# Nanobody design against a Pseudomonas DUF2513 protein

The target is a DUF2513 domain-containing protein from Pseudomonas sp. ICMP 460, and the sequence shown may be one domain of it.

Target sequence: MERNLNLALSILQTVAKHQDLAGISSMLLINSLMGTQNGIQAIQCDGYIDLIHHLDLLVGAGYLLCHGRNPSLIGDEVGCSNEPTFYHLTWAGHDLLDALSSR

The site takes in the target's first helix (N6 to H18), the helical residues N31 to M34 and the loop after them (G35 to Q37), along with G47 and L51. The binder is a 122-residue nanobody that initially engages this surface through CDR2 and CDR3. Residues are numbered sequentially along each chain, not by an antibody scheme.

Starting nanobody: QVQLVETGGGLVQAGGSLRLSCAASGNVSGLQIMGWYRQAPGKQRELVAAINLAGFKKYADSVQGRFTISRDNAKNAVYLQMNSLTPEDTAVYFCNADENIDLNADDDDAYWGQGTQVTVSS

Predicted starting complex, target first:
């Protein structure tokens, strides 16, 4: 699978639109992008694996941060293995969003 | 302002096919979702298919497997291939484009074309 800049842009835009107190949940992010109602439907659609791979790429590159529901208030919920998982844009993520939006 | 120009509607016999095309022009850099809605006389406008910039697609249950939406991002164009048409597909088909990125969101702030008539005879 190769990098898809339109997919990356769409992910970053979705996080930015919904990011406020706790960021955006992975379920809302995936369903919003894929037009699905739940995770079972999303897993069955074409491109789900590409979407998850791009989320991993953006996190690994430092453009997204993933965490549990309330990482700053109670307990250590950092990392992408929490259930539910939430995403925030980092400063670099905002810069990438701006760069991709102006191309 | 965004202008949407639809082509490809017409009269076709049941079982036939049509391909609708829609091109967006004007300030298109913010468009995320493009798609097709339809409205038959006396009925509410309904989603037929939508596709976002990333290429994810959503279809109405009634057209799943028969209709295929596709998109050319370089041309800011969206296409609807309609196969196995039935008289119940008869409607005015509207192209729409939206700056909203959520495929599940409402269409209240979308840009709309003028519509193209599709008529499927028995």
């Amino acid at each position: 699978m190769e990098r898809n800049l339109n997919l990356a842009l769409s992910i970053l835009q979705t996080v930015a639109k919904h990011q406020d107190l706790a960021g955006i949940s992975s379920m809302l992010l995936i369903n919003s992008l894929m037009g699905t109602q739940n995770g079972i439907q999303a897993i069955q659609c074409d491109g789900y694996i590409d979407l998850i791979h791009h989320l991993d790429l953006l996190v690994g590159a430092g453009y997204l941060l993933c965490h549990g529901r309330n990482p700053s208030l109670i307990g250590d919920e950092v990392g992408c293995s929490n259930e539910p998982t939430f995403y925030h844009l980092t400063w670099a993520g905002h810069d990438l969003l701006d760069a991709l939006s102006s191309r | 302002q965004v202008q949407l120009v639809e082509t490809g509607g017409g009269l076709v016999q049941a079982g036939g096919s049509l391909r609708l095309s829609c091109a967006a022009s004007g300030n298109v850099s913010g468009l995320q979702i493009m798609g097709w809605y339809r409205q038959a006389p006396g009925k509410q406008r309904e989603l037929v298919a939508a596709i976002n910039l990333a290429g994810f697609k959503k279809y109405a249950d009634s057209v799943q497997g028969r209709f295929t939406i596709s998109r050319d991002n370089a041309k800011n164009a969206v296409y609807l291939q309609m196969n196995s048409l039935t008289p119940e597909d008869t409607a005015v088909y509207f192209c729409n484009a939206d700056e909203n990125i959520d495929l599940n969101a409402d269409d209240d702030d979308a840009y709309w074309g003028q519509g193209t008539q599709v008529t499927v005879s028995s």

All structures and outcomes here come from computation, not measurement. Each candidate is built on the best design so far and compared with it.

Candidate 1. I101→V, in CDR3, is predicted to improve binding. Valine packs against target Q13 and T14 as isoleucine does, and binder Q32 now also rests against Q13. Valine is still branched and hydrophobic but one carbon shorter, which may let the loops settle closer to the helix. The change is kept.

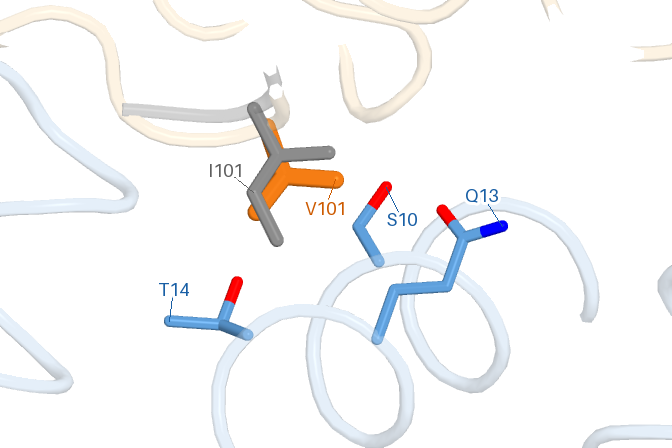
Binder I101→V beside target S10, Q13 and T14, with the old side chain in gray, the new one in orange and target residues in blue. Here and below, any dashes link polar atoms that lie close in one sampled model; the discussion ignores those that don't recur across predictions.

Candidate 2. I33→R/A110→G, in CDR1 and CDR3 respectively, is far superior by the score. Neither position makes a lasting contact with the target before or after, and the only addition is binder V101 packing on target S10. The contacts do not explain so large a gain. An effect on loop shape is possible, but the credit cannot be divided between the changes. Both carry forward.

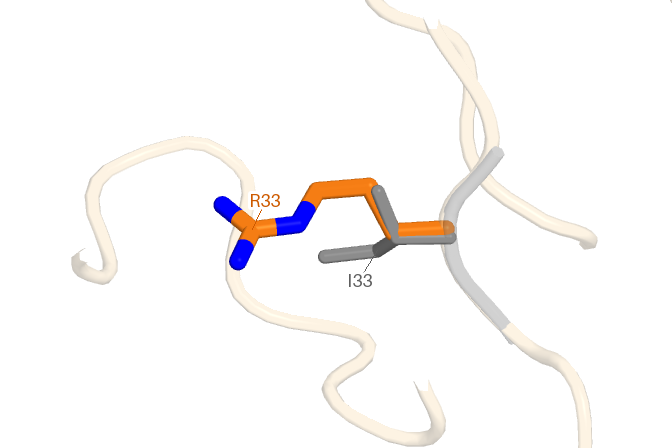
Binder I33→R, with no target residue near enough to draw.

Candidate 3. N100→L, in CDR3, is predicted to be tolerated, with no real gain. Asparagine hydrogen-bonds to target K17, whereas leucine has no polar group to offer and only grazes it. Binder Q32 loses a hydrogen bond to target Q13, and binder V101 trades packing on T14 for Q13. The bond to K17 appears dispensable, but N100 stays.

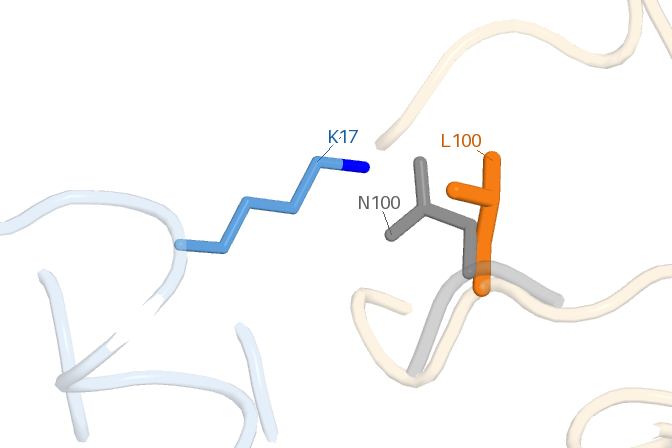
Binder N100→L next to target K17.

Candidate 4. Q32→R, in CDR1, is expected to give a stronger binder. Glutamine hydrogen-bonds to target Q13, while arginine lies against target L9, probably using the hydrocarbon part of its long side chain. Binder L53 also reaches L9, the backbone of binder E99 bonds to Q13, and binder N100 packs on K17, although V101 loses T14. Broader coverage of the first helix may account for the gain. This becomes the best design so far.

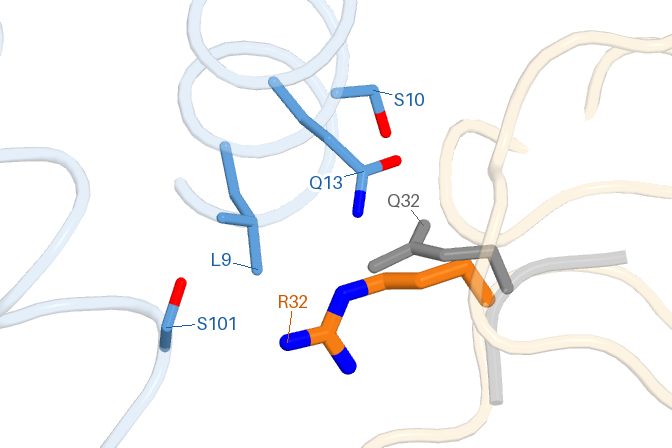
Binder Q32→R among target L9, S10, Q13 and S101.

Candidate 5. R32→E/L103→D, in CDR1 and CDR3, is predicted to be severely damaging. The complex can no longer be modelled with confidence, so the new contacts are unknown. Binder R32 normally covers target L9, and binder L103 packs on target M34 and G35 while forming a backbone-to-backbone hydrogen bond with target S32. Carboxylates are plausibly poor partners for these nonpolar surfaces, though either change could be responsible. Neither is kept.

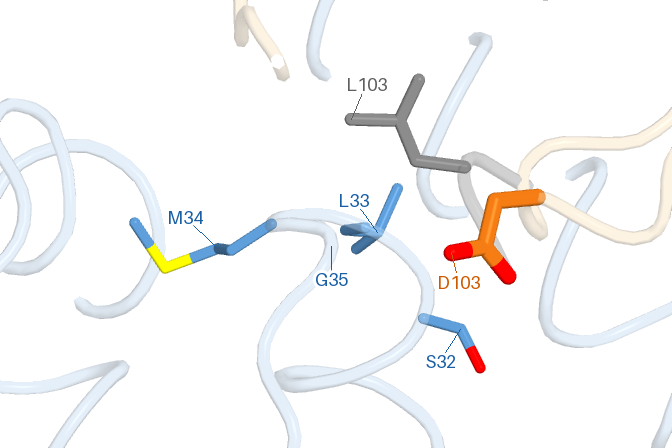
Binder L103→D near target S32, L33, M34 and G35.

Candidate 6. K58→L/N104→S, in CDR2 and CDR3, is predicted to diminish binding sharply. Lysine packs on target G35, which leucine hardly reaches. Asparagine also packs on G35 and hydrogen-bonds to target Q37 and the backbone of N31 and T36, whereas the shorter serine merely brushes N31 and S32. Binder D102 loses its bond to target S32, while binder N100 regains one to K17. Losing the asparagine network is a likely cause, but the lysine change may contribute. Both are dropped.

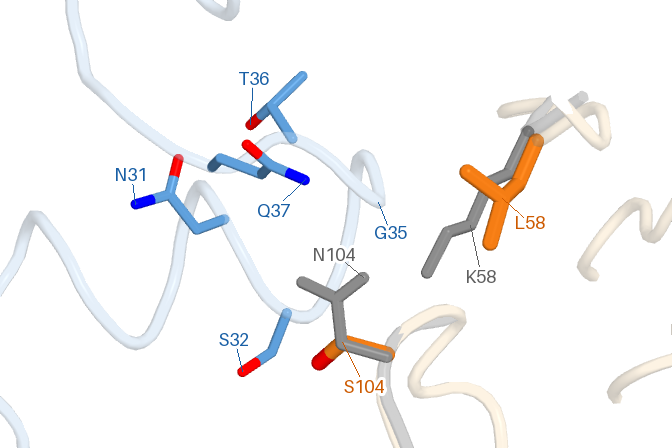
Binder N104→S and K58→L with target N31, S32, G35, T36 and Q37.

Candidate 7. L53→I, in CDR2, leaves predicted binding about the same. Both isomers pack against target N6 and L9, suggesting that this spot accepts hydrophobic bulk regardless of where it branches. L53 is retained.

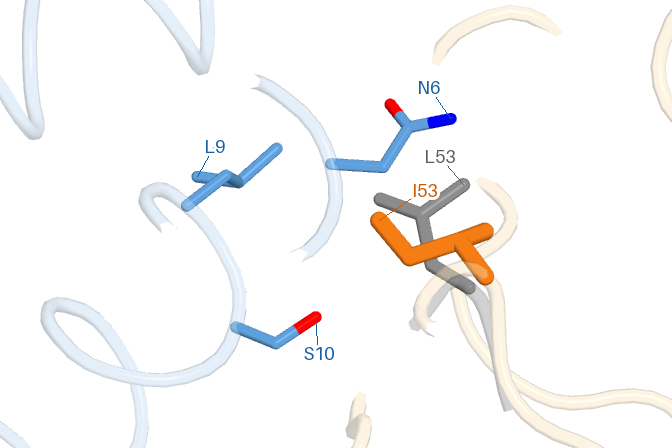
Binder L53→I against target N6, L9 and S10.

Candidate 8. L53→N/D102→L, in CDR2 and CDR3, is expected to be a much weaker binder. No reliable binding geometry emerges. Asparagine puts a small polar group where leucine covers target N6 and L9. Leucine at 102 cannot reproduce the aspartate's hydrogen bonds to target H18 and S32. Each is a plausible chemical mismatch, and their effects cannot be separated. The best design so far stands.

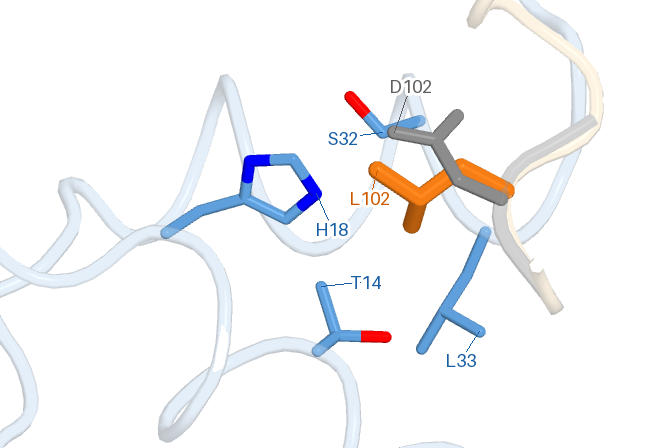
Binder D102→L near target T14, H18, S32 and L33.

Candidate 9. L53→I/L103→P, in CDR2 and CDR3, is far inferior by the score. The model finds no dependable placement on the target. Since L53→I alone is neutral in candidate 7, suspicion falls on the proline. It lacks a backbone NH and restricts the loop's shape, which could disrupt the backbone pairing with target S32 as well as leucine's packing on M34 and G35. The pair is discarded.

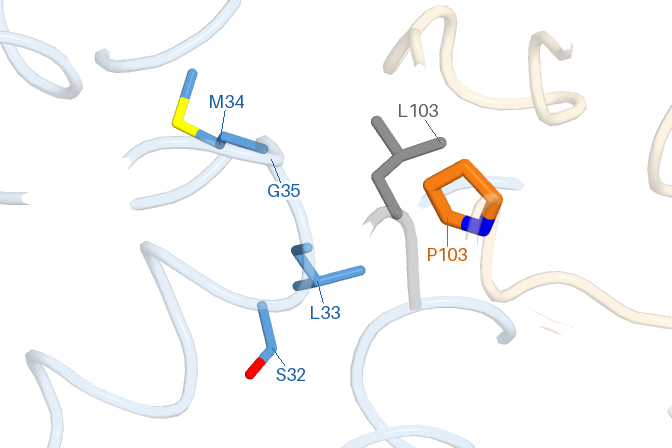
Binder L103→P beside target S32, L33, M34 and G35.

Candidate 10. D107→V, in CDR3, makes little difference to predicted binding. Neither side chain holds a contact with the target, which is probably why removing the charge matters so little. D107 remains.

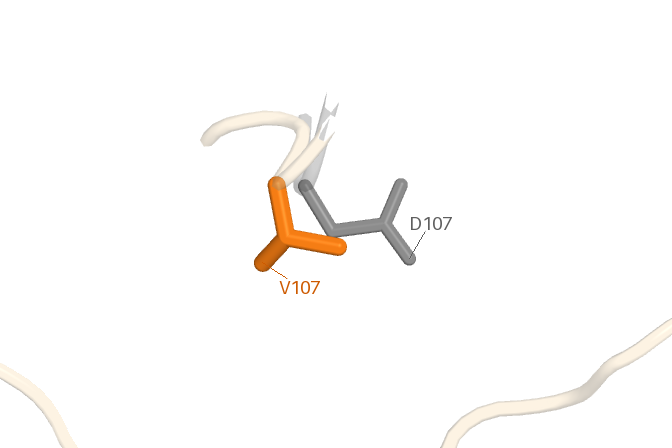
Binder D107→V, with no target residue within drawing range.

Candidate 11. N100→D, in CDR3, is level with the best design so far by the score. Aspartate keeps the packing on target K17 and adds a salt bridge to it, while binder D102 loses its hydrogen bond to target S32. The gain and loss may cancel, or the charge pair may be worth little in competition with water. Together with candidate 3, this suggests a permissive position. The change is not adopted.

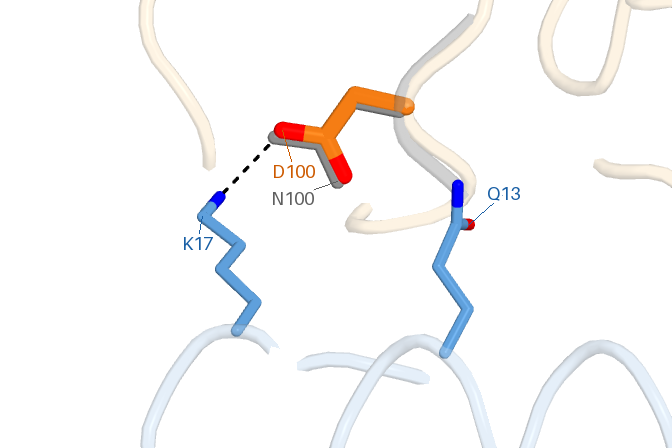
Binder N100→D with target Q13 and K17.

Candidate 12. E99→D, in CDR3, is predicted to neither improve nor impair binding. This residue hydrogen-bonds to target Q13 through its backbone, so the bond survives the shorter side chain. Binder D102 again loses its bond to target S32, at no evident cost. E99 is left in place.

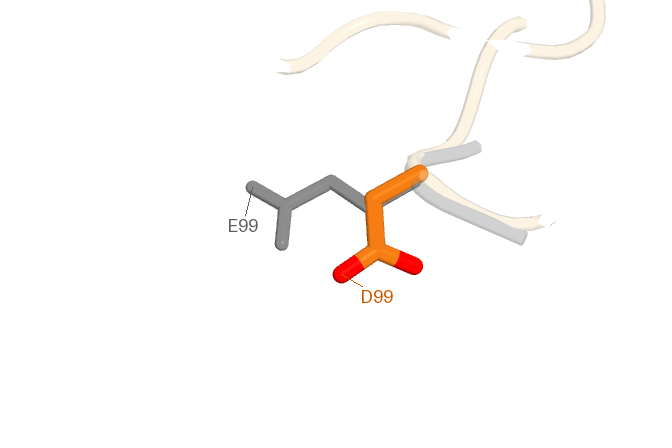
Binder E99→D, with no target residue close enough to show.

Candidate 13. K57→R, in CDR2, is expected to bind about as well as the best design so far. Both residues are long and positively charged, and both only skim target M34, so the interface sees little difference. K57 stays.

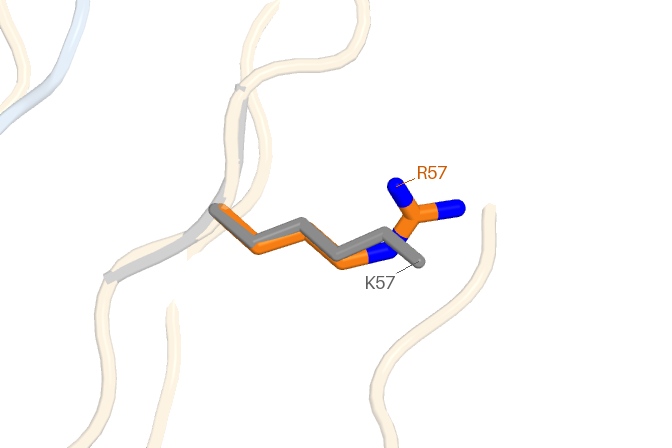
Binder K57→R, shown without target residues because none is near enough.

Candidate 14. L53→Y, in CDR2, is predicted to be tolerated but not advantageous. Tyrosine preserves the packing on target N6 and L9 and adds hydrogen bonds to target N6 and R103. Leucine, isoleucine and tyrosine fare alike, so the packing they share seems to matter more than the extra polar contacts. Leucine is kept.

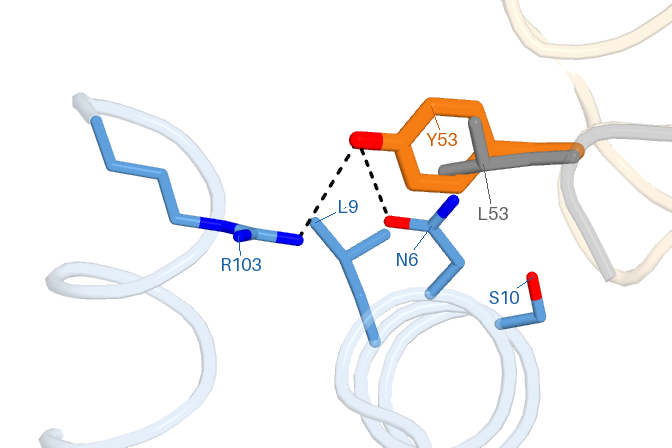
Binder L53→Y with target N6, L9, S10 and R103.

Candidate 15. A54→E, in CDR2, is predicted to impair binding greatly. Alanine sits against target L7. Glutamate keeps that contact, adds packing on target N6 and hydrogen-bonds to S10, but its neighbours suffer: binder L53 loses L9, and binder F56 loses L7 and L51. The larger, charged side chain seems to push CDR2 off its hydrophobic partners, costing more than the new bond returns. It is not carried forward.

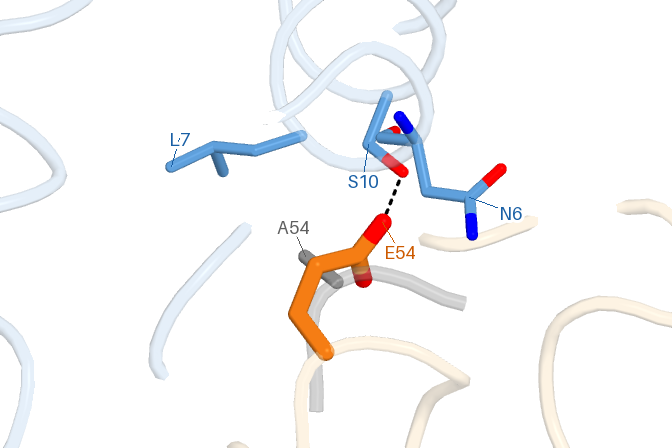
Binder A54→E against target N6, L7 and S10.

Candidate 16. F56→H, in CDR2, is predicted to diminish binding drastically. Phenylalanine nestles among target L7, L33, M34, G47 and L51, whereas the histidine variant yields no trustworthy model of the complex. Histidine is also aromatic, but it is smaller and more polar, and probably suits this hydrophobic pocket poorly. F56 is retained.

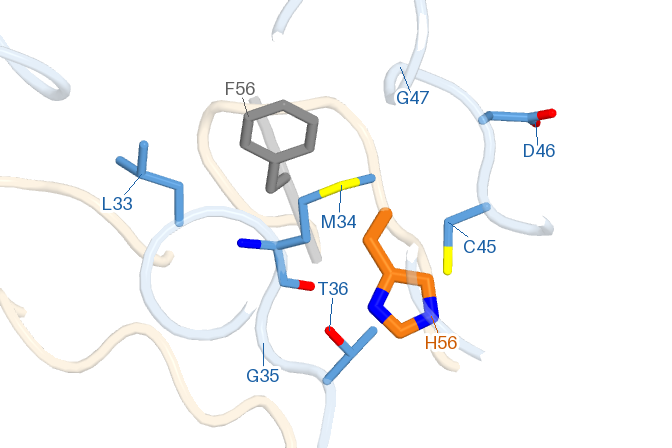
Binder F56→H near target L33, M34, G35, T36, C45, D46 and G47.

The best design overall is candidate 4, which carries Q32→R/I33→R/I101→V/A110→G. It is far superior to the start by the score, and its interface is modelled with confidence.

Final nanobody: QVQLVETGGGLVQAGGSLRLSCAASGNVSGLRRMGWYRQAPGKQRELVAAINLAGFKKYADSVQGRFTISRDNAKNAVYLQMNSLTPEDTAVYFCNADENVDLNADDDDGYWGQGTQVTVSS

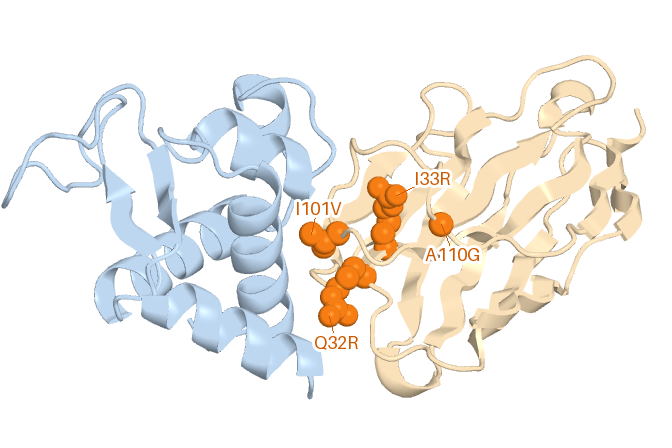
The whole final complex, with the target in pale blue, the binder in pale orange and the side chains that differ from the start as orange spheres.

Against this target, the predictions favor a hydrophobic anchor in CDR2. That means phenylalanine at binder 56 in the pocket lined by target L7, L33, M34 and L51, a small residue at 54 against L7, and leucine, isoleucine or tyrosine at 53 over N6 and L9. Along the first helix, they favor arginine at binder 32 on target L9 and a compact valine at 101 against S10, Q13 and neighbouring L33. Binder R33 and G110 are favored as a pair, for reasons the contacts leave open.

The predictions also favor preserving binder D102, L103 and N104, which supply hydrogen bonds and packing to target H18 and the stretch from N31 to Q37, with binder K58 alongside. The evidence for these comes only from paired changes. Binder N52, bonded to the backbone of target L33, is untested, while positions 57, 99, 100 and 107 accept the substitutions tried without benefit. The models argue against a polar ring at 56, a large charged residue at 54 and probably proline at 103, and against adding hydrogen bonds at the expense of hydrophobic packing.